Engineer: The target is a putative quinol monooxygenase from Campylobacter curvus, possibly one domain of it: MRTRRHTHSTERAHIGESELIRSKISPASLFNLVKVSIAPQNAAKFSQIVNEEIHKTMEKEPNVLAIYALNLKDAPNEWIFFEIYADEAAYEAYRGMPHFRAYIEQSKDMVVRKEFIKIKNLISISKGAFAG

The starting minibinder is: MSKEEKFIENFVKKKSEVLKELFPDPKKRRKFARKLAKALFEAAKEKSQEEREKKVRKFLEENVKGKNAEEVVERIINQTLNYGYDMYLLSKDE

Here is the predicted structure of the unmutated complex.
């Protein structure tokens, strides 16, 4: 969760300054936890493709709130993706975008296994980027 | 070959392994994989993830039996539903 700065009076910086905060996580938000196994010969190429797609996503898709892409230290062909979408509609729209479909096309023959993991409970607490 | 048949053959080639526990016999596994792929293709026509999942779950519940069927159904959904939809979207681009 997050904020913006208001005027300085006798109070500290205010939370909720909307121009500094894009879409927020809400009860409608969608969280995907995905395990992906890559064919070993494609590990470096897949890493490059994922990095490029995540950059495009963060540039183009304001309702894709975060993508954490984790490559495992002792299993370089294994990835975990934790993805945060403003809601289900944001996820559906993202899957239809040309840059995402190009990513799927480029990576489809590199992926040996992809498994979505159901999340029972989510506890999301972090230090904010905005002081407030 | 039709878009549906291409989708089915690709699914059988790439994803039959998810059915290995349910169908250890490769021949039976491929036959069921084709039926599942057809169900995934039809489900992909639904506009929401919830409706797509509901259709595939119904197919699997009608075809997967046994005391641990619920767990097997869930595992298959988790490995095939989103893959199927993404492949479906690619097939429409062609």
């Amino acid at each position: 969760m997050r904020t913006r700065r208001h005027t300085h009076s006798t109070e500290r910086a205010h939370i909720g300054e909307s121009e500094l905060i894009r879409s927020k996580i809400s009860p409608a938000s969608l969280f995907n936890l995905v395990k992906v196994s890559i064919a070993p010969q494609n590990a470096a190429k897949f890493s490059q493709i994922v990095n490029e797609e995540i950059h495009k996503t963060m540039e183009k898709e304001p309702n894709v709130l975060a993508i954490y892409a984790l490559n495992l230290k002792d299993a370089p062909n294994e990835w975990i993706f934790f993805e945060i979408y403003a809601d289900e509609a944001a996820y559906e729209a993202y899957r239809g975008m040309p840059h995402f479909r190009a990513y799927i096309e480029q990576s489809k023959d590199m992926v040996v296994r992809k498994e979505f993991i159901k999340i029972k409970n989510l506890i999301s607490i972090s230090k904010g980027a905005f002081a407030g | 070959m039709s878009k549906e048949e291409k989708f089915i053959e690709n699914f059988v080639k790439k994803k039959s392994e998810v059915l290995k526990e349910l169908f250890p016999d490769p021949k039976k596994r491929r036959k069921f994989a084709r039926k599942l792929a057809k169900a995934l293709f039809e489900a992909a026509k639904e506009k929401s993830q919830e409706e797509r999942e509901k259709k595939v779950r119904k197919f699997l519940e009608e075809n997967v039996k046994g005391k641990n069927a619920e767990e097997v159904v869930e595992r298959i959904i988790n490995q095939t539903l989103n893959y199927g939809y993404d492949m479906y979207l690619l097939s429409k681009d062609e």

Analyst: Nothing here was measured; every structure and every effect on binding is a model's prediction.

Engineer: If the first round puts N82W into the binder, what would you anticipate?

Analyst: A predicted decline. Binder Asn82, in helix 4, lies against target Arg95 and Phe116. Tryptophan keeps that packing and a backbone hydrogen bond to Arg95, but loses a second bond to it, while binder Gln79 leaves target Glu115. The large ring probably suits this partly polar site poorly.

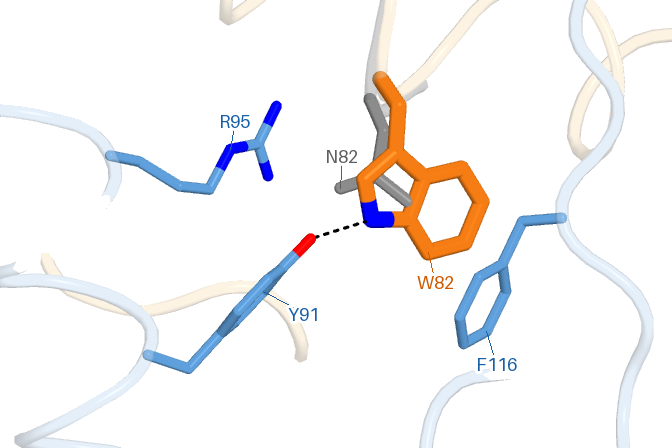
N82W beside target Tyr91, Arg95 and Phe116, with the old side chain gray, the new one orange and target residues blue. In every panel, a dashed line is a polar contact in that particular model; the description keeps to bonds found in a majority of the models.

Engineer: If I introduce S48A, does binding go down?

Analyst: Yes, it is predicted to drop. Binder position 48, in the loop before helix 3, only grazes target Glu88 with either residue, so the contacts don't explain it. Serine's hydroxyl may help cap the helix.

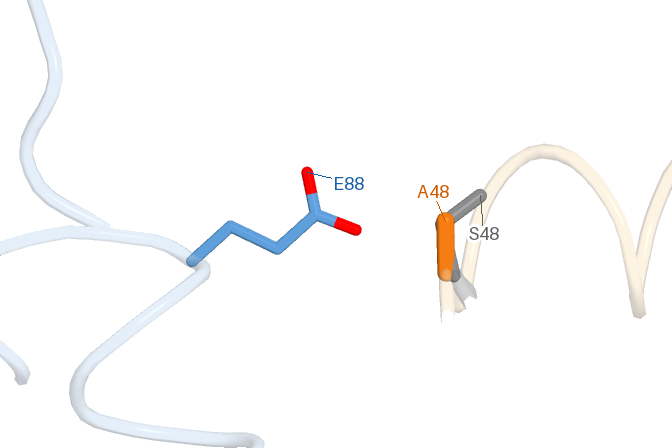
S48A near target Glu88.

Engineer: Is the S48T variant a stronger binder than the incumbent?

Analyst: No, it is modelled as equivalent, so Ser48 stays. Threonine has no steady target contact, and binder Leu89 loses a backbone hydrogen bond to target Arg101. Keeping a hydroxyl may be why it fares better than alanine.

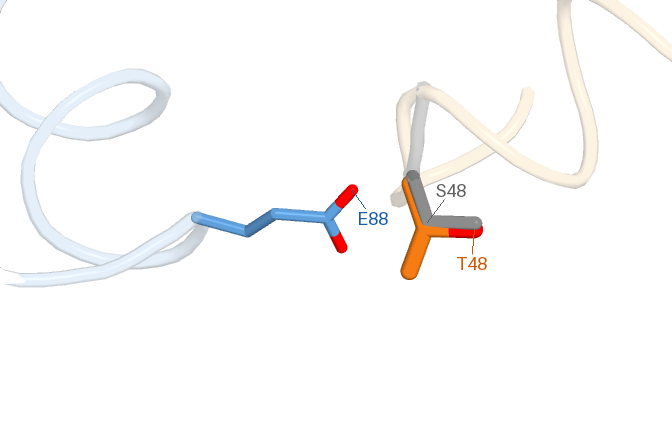
S48T near target Glu88.

Engineer: Are K47R, D86R and L89I together bad news for binding?

Analyst: Yes, very bad news: no credible complex is predicted. Binder Lys47, in a loop, only brushes target Glu92, but in helix 4 Asp86 forms a salt bridge with target Arg95 and Leu89 rests against that same arginine. Reversing the charge at 86 could cause repulsion, though the three mutations can't be separated.

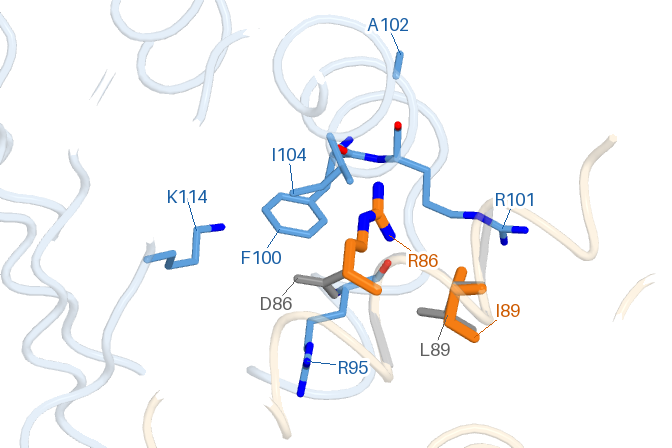
D86R and L89I, laid onto the earlier pose, with target Arg95, Phe100, Arg101 and Ile104.

Engineer: After R52I, does the binder hold the target more or less avidly?

Analyst: Far less avidly, the prediction suggests, with no dependable binding arrangement left. Binder Arg52, in helix 3, pairs with target Glu92, which isoleucine cannot do. That salt bridge seems to outweigh any repulsion from nearby target Arg95.

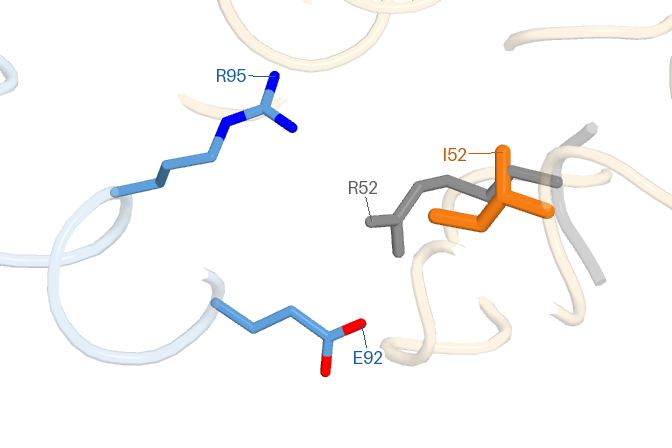
R52I beside target Glu92 and Arg95.

Engineer: Does K15F compromise binding?

Analyst: No, it's a predicted improvement and becomes the incumbent. Binder Lys15, in helix 1, skims target Lys114, and phenylalanine makes no steady contact, so the benefit looks indirect. Binder Lys14 trades a salt bridge with target Asp109 for hydrogen bonds to the backbone of target Lys108 and Val111, and binder Asn78 gains a bond to target Lys118. Meanwhile, binder Asn82 loses one bond to target Arg95, and binder Met87 leaves Lys108.

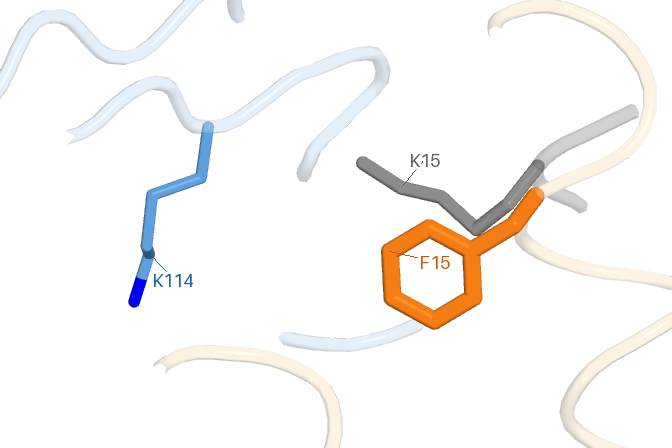
K15F near target Lys114.

Engineer: What would you expect from D86L on this new incumbent?

Analyst: A steep predicted decline, with no reliable placement on the target. Binder Asp86 sits against target Phe100 and Ile104 while pairing with Arg95. Leucine might suit the two hydrophobic neighbours, but it offers the arginine no polar partner, which is the likely problem.

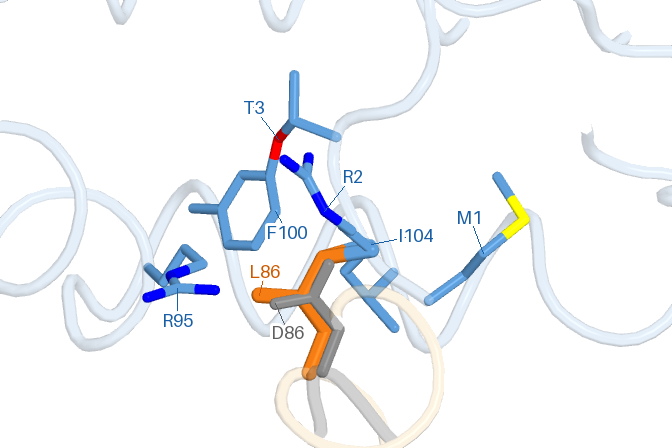
D86L with target Met1, Arg2, Thr3, Arg95, Phe100 and Ile104.

Engineer: If I combine K14R, E53A and N82R, does binding fall?

Analyst: Yes, the computed binding falls. Binder Arg14 regains target Asp109 but loses the bond to Val111, while Arg82 reaches target Asn32 and Tyr91. Ala53, in helix 3, gives up a salt bridge with target Lys118, and binder Asn78 loses its bond to that lysine too. Abandoning Lys118 may outweigh the gains, but no mutation is isolated.

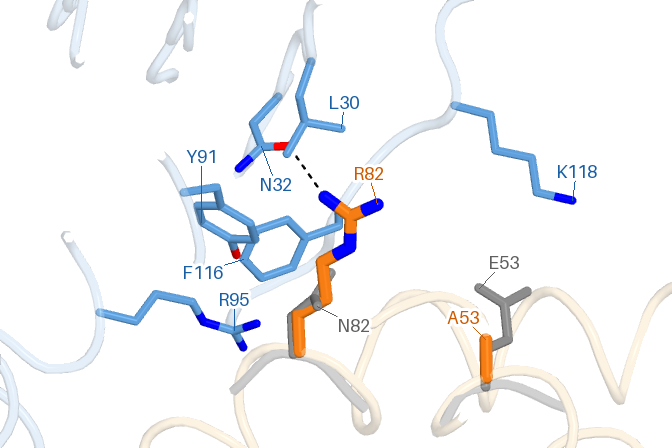
N82R and E53A with target Asn32, Tyr91, Arg95, Phe116 and Lys118.

Engineer: Does L90Y make a stronger binder than the incumbent?

Analyst: No, a much weaker one is predicted. Binder Leu90, late in helix 4, nestles against target Arg101, Ile104 and Glu105. Tyrosine hydrogen-bonds to Glu105 and lies against it, but loses the other two. A compact aliphatic side chain apparently fits better between Ile104 and those residues' carbon stems.

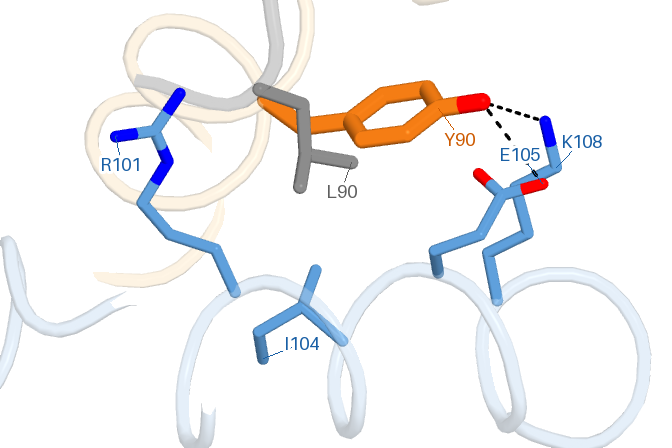
L90Y among target Arg101, Ile104, Glu105 and Lys108.

Engineer: Is the combination of K45E, E50Q and V72K bad news?

Analyst: No, the prediction is good news, and all three join the incumbent. Binder Gln50, in helix 3, removes a negative charge near target Glu88 and makes a backbone hydrogen bond with it. Positions 45 and 72, in helices 2 and 4, have no steady target contact before or after. Binder Gln49 and Asn82 gain bonds to target Glu92 and Tyr91 respectively, while binder Glu74 loses its salt bridge with target Lys118. The credit belongs to the set.

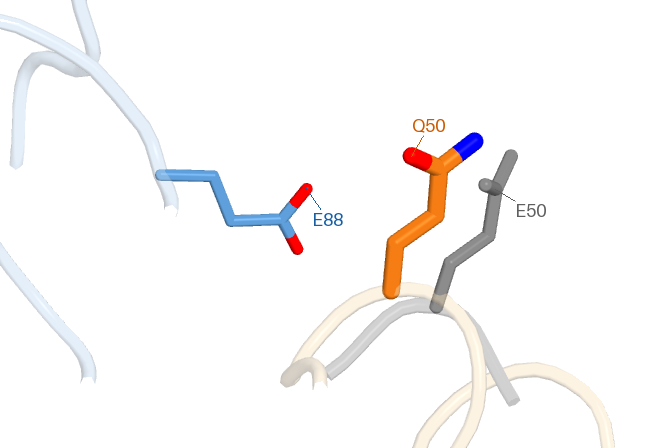
E50Q beside target Glu88.

Engineer: With S48N, N78A and Q79E, is binding more or less avid?

Analyst: Apparently neither; predicted binding is unchanged, so the incumbent stays. Binder Asn48 lies against target Glu88 as serine does. In helix 4, Ala78 keeps the backbone-to-backbone hydrogen bond with target Phe116 but loses its packing there and the bond to Lys118. Binder Glu79 gains a salt bridge with target Arg113, though it sits near the like-charged Glu115. Gains and losses may cancel.

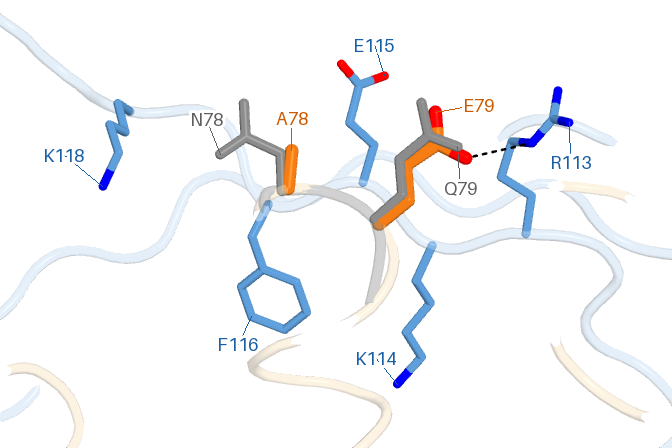
N78A and Q79E with target Arg113, Lys114, Glu115, Phe116 and Lys118.

Engineer: Do I77P, N78G and N82P compromise binding?

Analyst: Yes, severely: the model finds no convincing complex. Binder Ile77 only skirts target Lys118, but Asn78 and Asn82 both lie against target Phe116 and make backbone bonds across the interface. Two prolines and a glycine probably disrupt helix 4, though their separate effects are unknown.

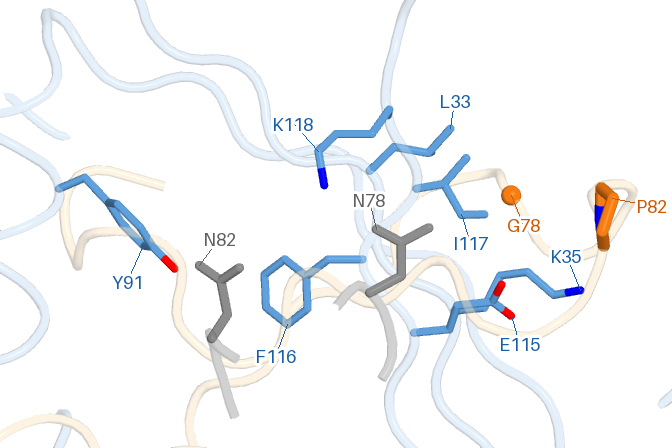
N82P and N78G, laid onto the earlier pose, with target Tyr91, Glu115, Phe116 and Lys118.

Engineer: What outcome would you anticipate for E4S?

Analyst: Essentially no predicted change, and it isn't kept. Binder position 4, early in helix 1, makes no lasting target contact as either glutamate or serine.

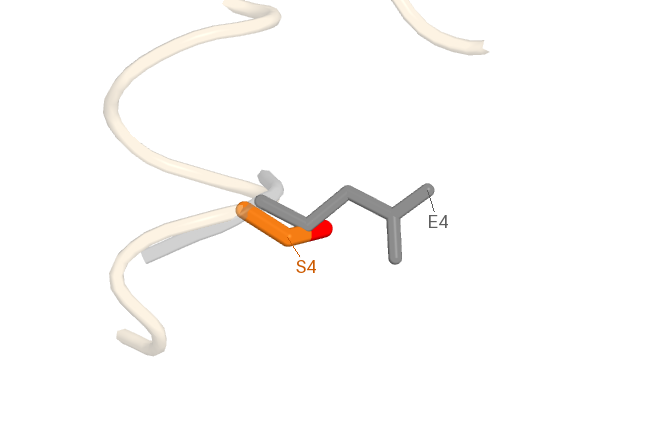
E4S, with no target residue close enough to draw.

Engineer: If I go back to glutamate with Q50E, does binding drop?

Analyst: No, it is expected to hold steady, and Gln50 stays. The backbone bond to target Glu88 gives way to a like-charge encounter, while binder Glu74 recovers its salt bridge with target Lys118. So the earlier triple's gain doesn't seem to depend on Gln50.

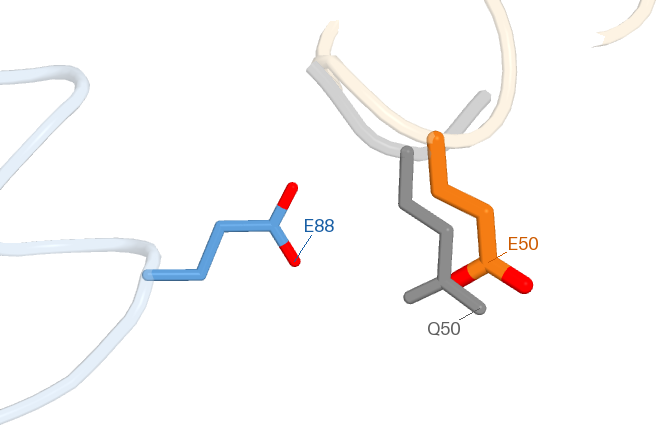
Q50E beside target Glu88.

Engineer: Is D86S a stronger binder than the incumbent?

Analyst: No, it is predicted to be weaker. Binder Ser86 still touches target Ile104, but loses Phe100 and reduces the salt bridge with Arg95 to a hydrogen bond. Added bonds from binder Glu74 and Asn82 don't make up for it. The milder loss than with leucine suggests that polarity helps here and a negative charge helps more.

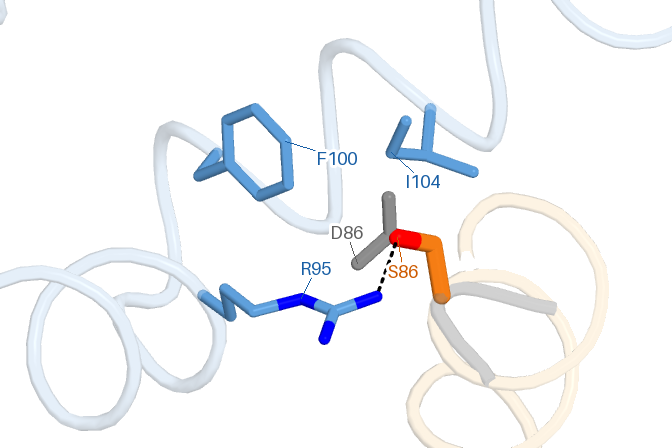
D86S with target Arg95, Phe100 and Ile104.

Engineer: Do V18D, K47R and N78Y spell trouble for binding?

Analyst: Yes, a large loss is predicted. Binder Tyr78 leans on target Phe116 and Lys118 but loses the hydrogen bonds to both. Binder Gln49 and Gln50 lose backbone bonds to target Glu92 and Glu88 respectively. Asp18, in helix 1, and Arg47 make only glancing contact. A bulky ring at 78 may push the backbones apart, but a charge replacing Val18 could also unsettle the binder.

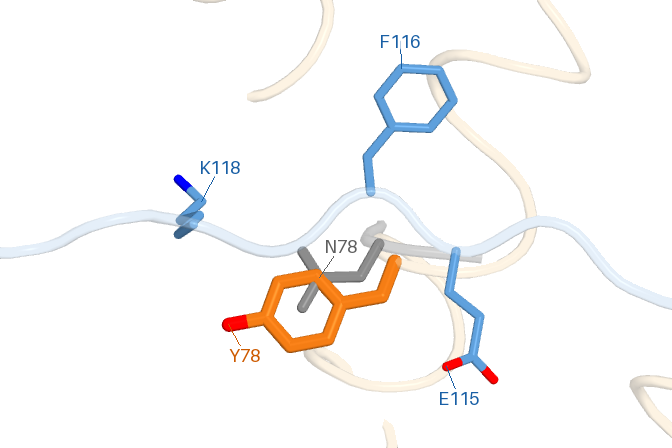
N78Y with target Glu115, Phe116 and Lys118.

Engineer: After E94H, is the target held more or less avidly?

Analyst: Neither, it seems; modelled binding is level and Glu94 stays. This last binder residue lies against target Arg101 and forms a salt bridge with it, whereas histidine makes no steady contact. A charge pair at a flexible terminus probably contributes little.

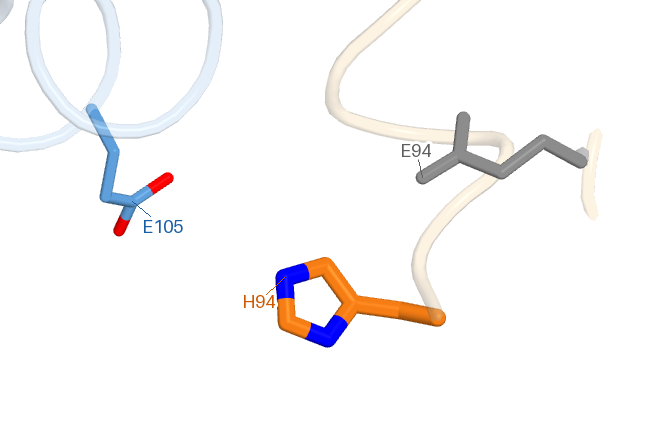
E94H near target Glu105, with the old binder laid onto the new pose.

Engineer: Does E74D compromise binding relative to the incumbent?

Analyst: No, it is predicted to match it, and isn't adopted. Binder Glu74, in helix 4, only brushes target Lys118, and the shorter aspartate loses steady contact. Binder Asn78 also loses its bond to Lys118, which suggests that this bond alone is dispensable.

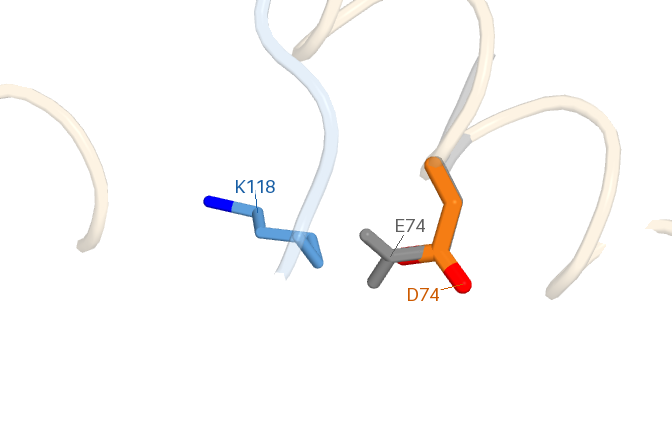
E74D near target Lys118.

Engineer: What would you expect from Y85W?

Analyst: A predicted decline. Either ring at binder position 85, in helix 4, rests on target Arg95. With tryptophan, however, binder Gln49 loses its backbone bond to target Glu92, and binder Asn82 its bond to target Tyr91. The wider ring may nudge those partners apart.

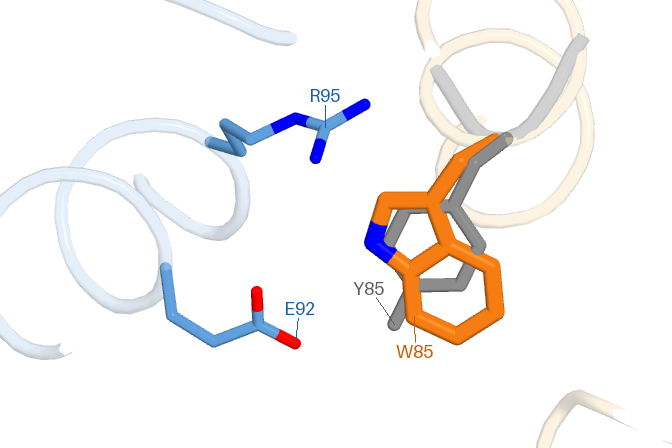
Y85W beside target Glu92 and Arg95.

Engineer: Which design comes out best overall?

Analyst: The one carrying K15F, K45E, E50Q and V72K, predicted to bind far better than the start, with a confidently modelled interface: MSKEEKFIENFVKKFSEVLKELFPDPKKRRKFARKLAKALFEAAEEKSQQEREKKVRKFLEENVKGKNAEEKVERIINQTLNYGYDMYLLSKDE

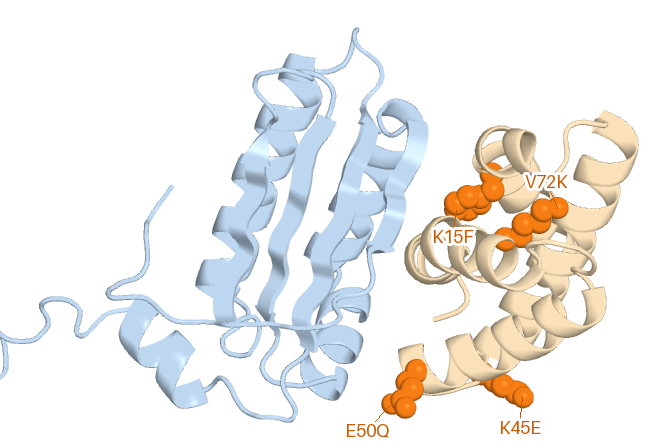
The final complex, target pale blue and binder pale orange, with side chains that differ from the start as orange spheres.

Engineer: What does this target want from a binder?

Analyst: The predictions favor an intact helix 4 lying across the target's helices and strand. Around target Arg95, they favor aspartate at binder 86, tyrosine over tryptophan at 85, and a modest polar residue, asparagine, at 82. Binder 90 suits leucine against target Ile104, and binder 52 a positive charge facing target Glu92. Binder 78 appears to need a side chain small enough to preserve the backbone bond with target Phe116.

At the edges, the predictions favor phenylalanine over lysine at binder 15 and a polar residue at 48, while positions 4, 50, 74 and 94 tolerate the changes tried. They argue against removing the charges at 52 and 86, putting larger rings at 82, 85 or 90, and loading helix 4 with proline and glycine.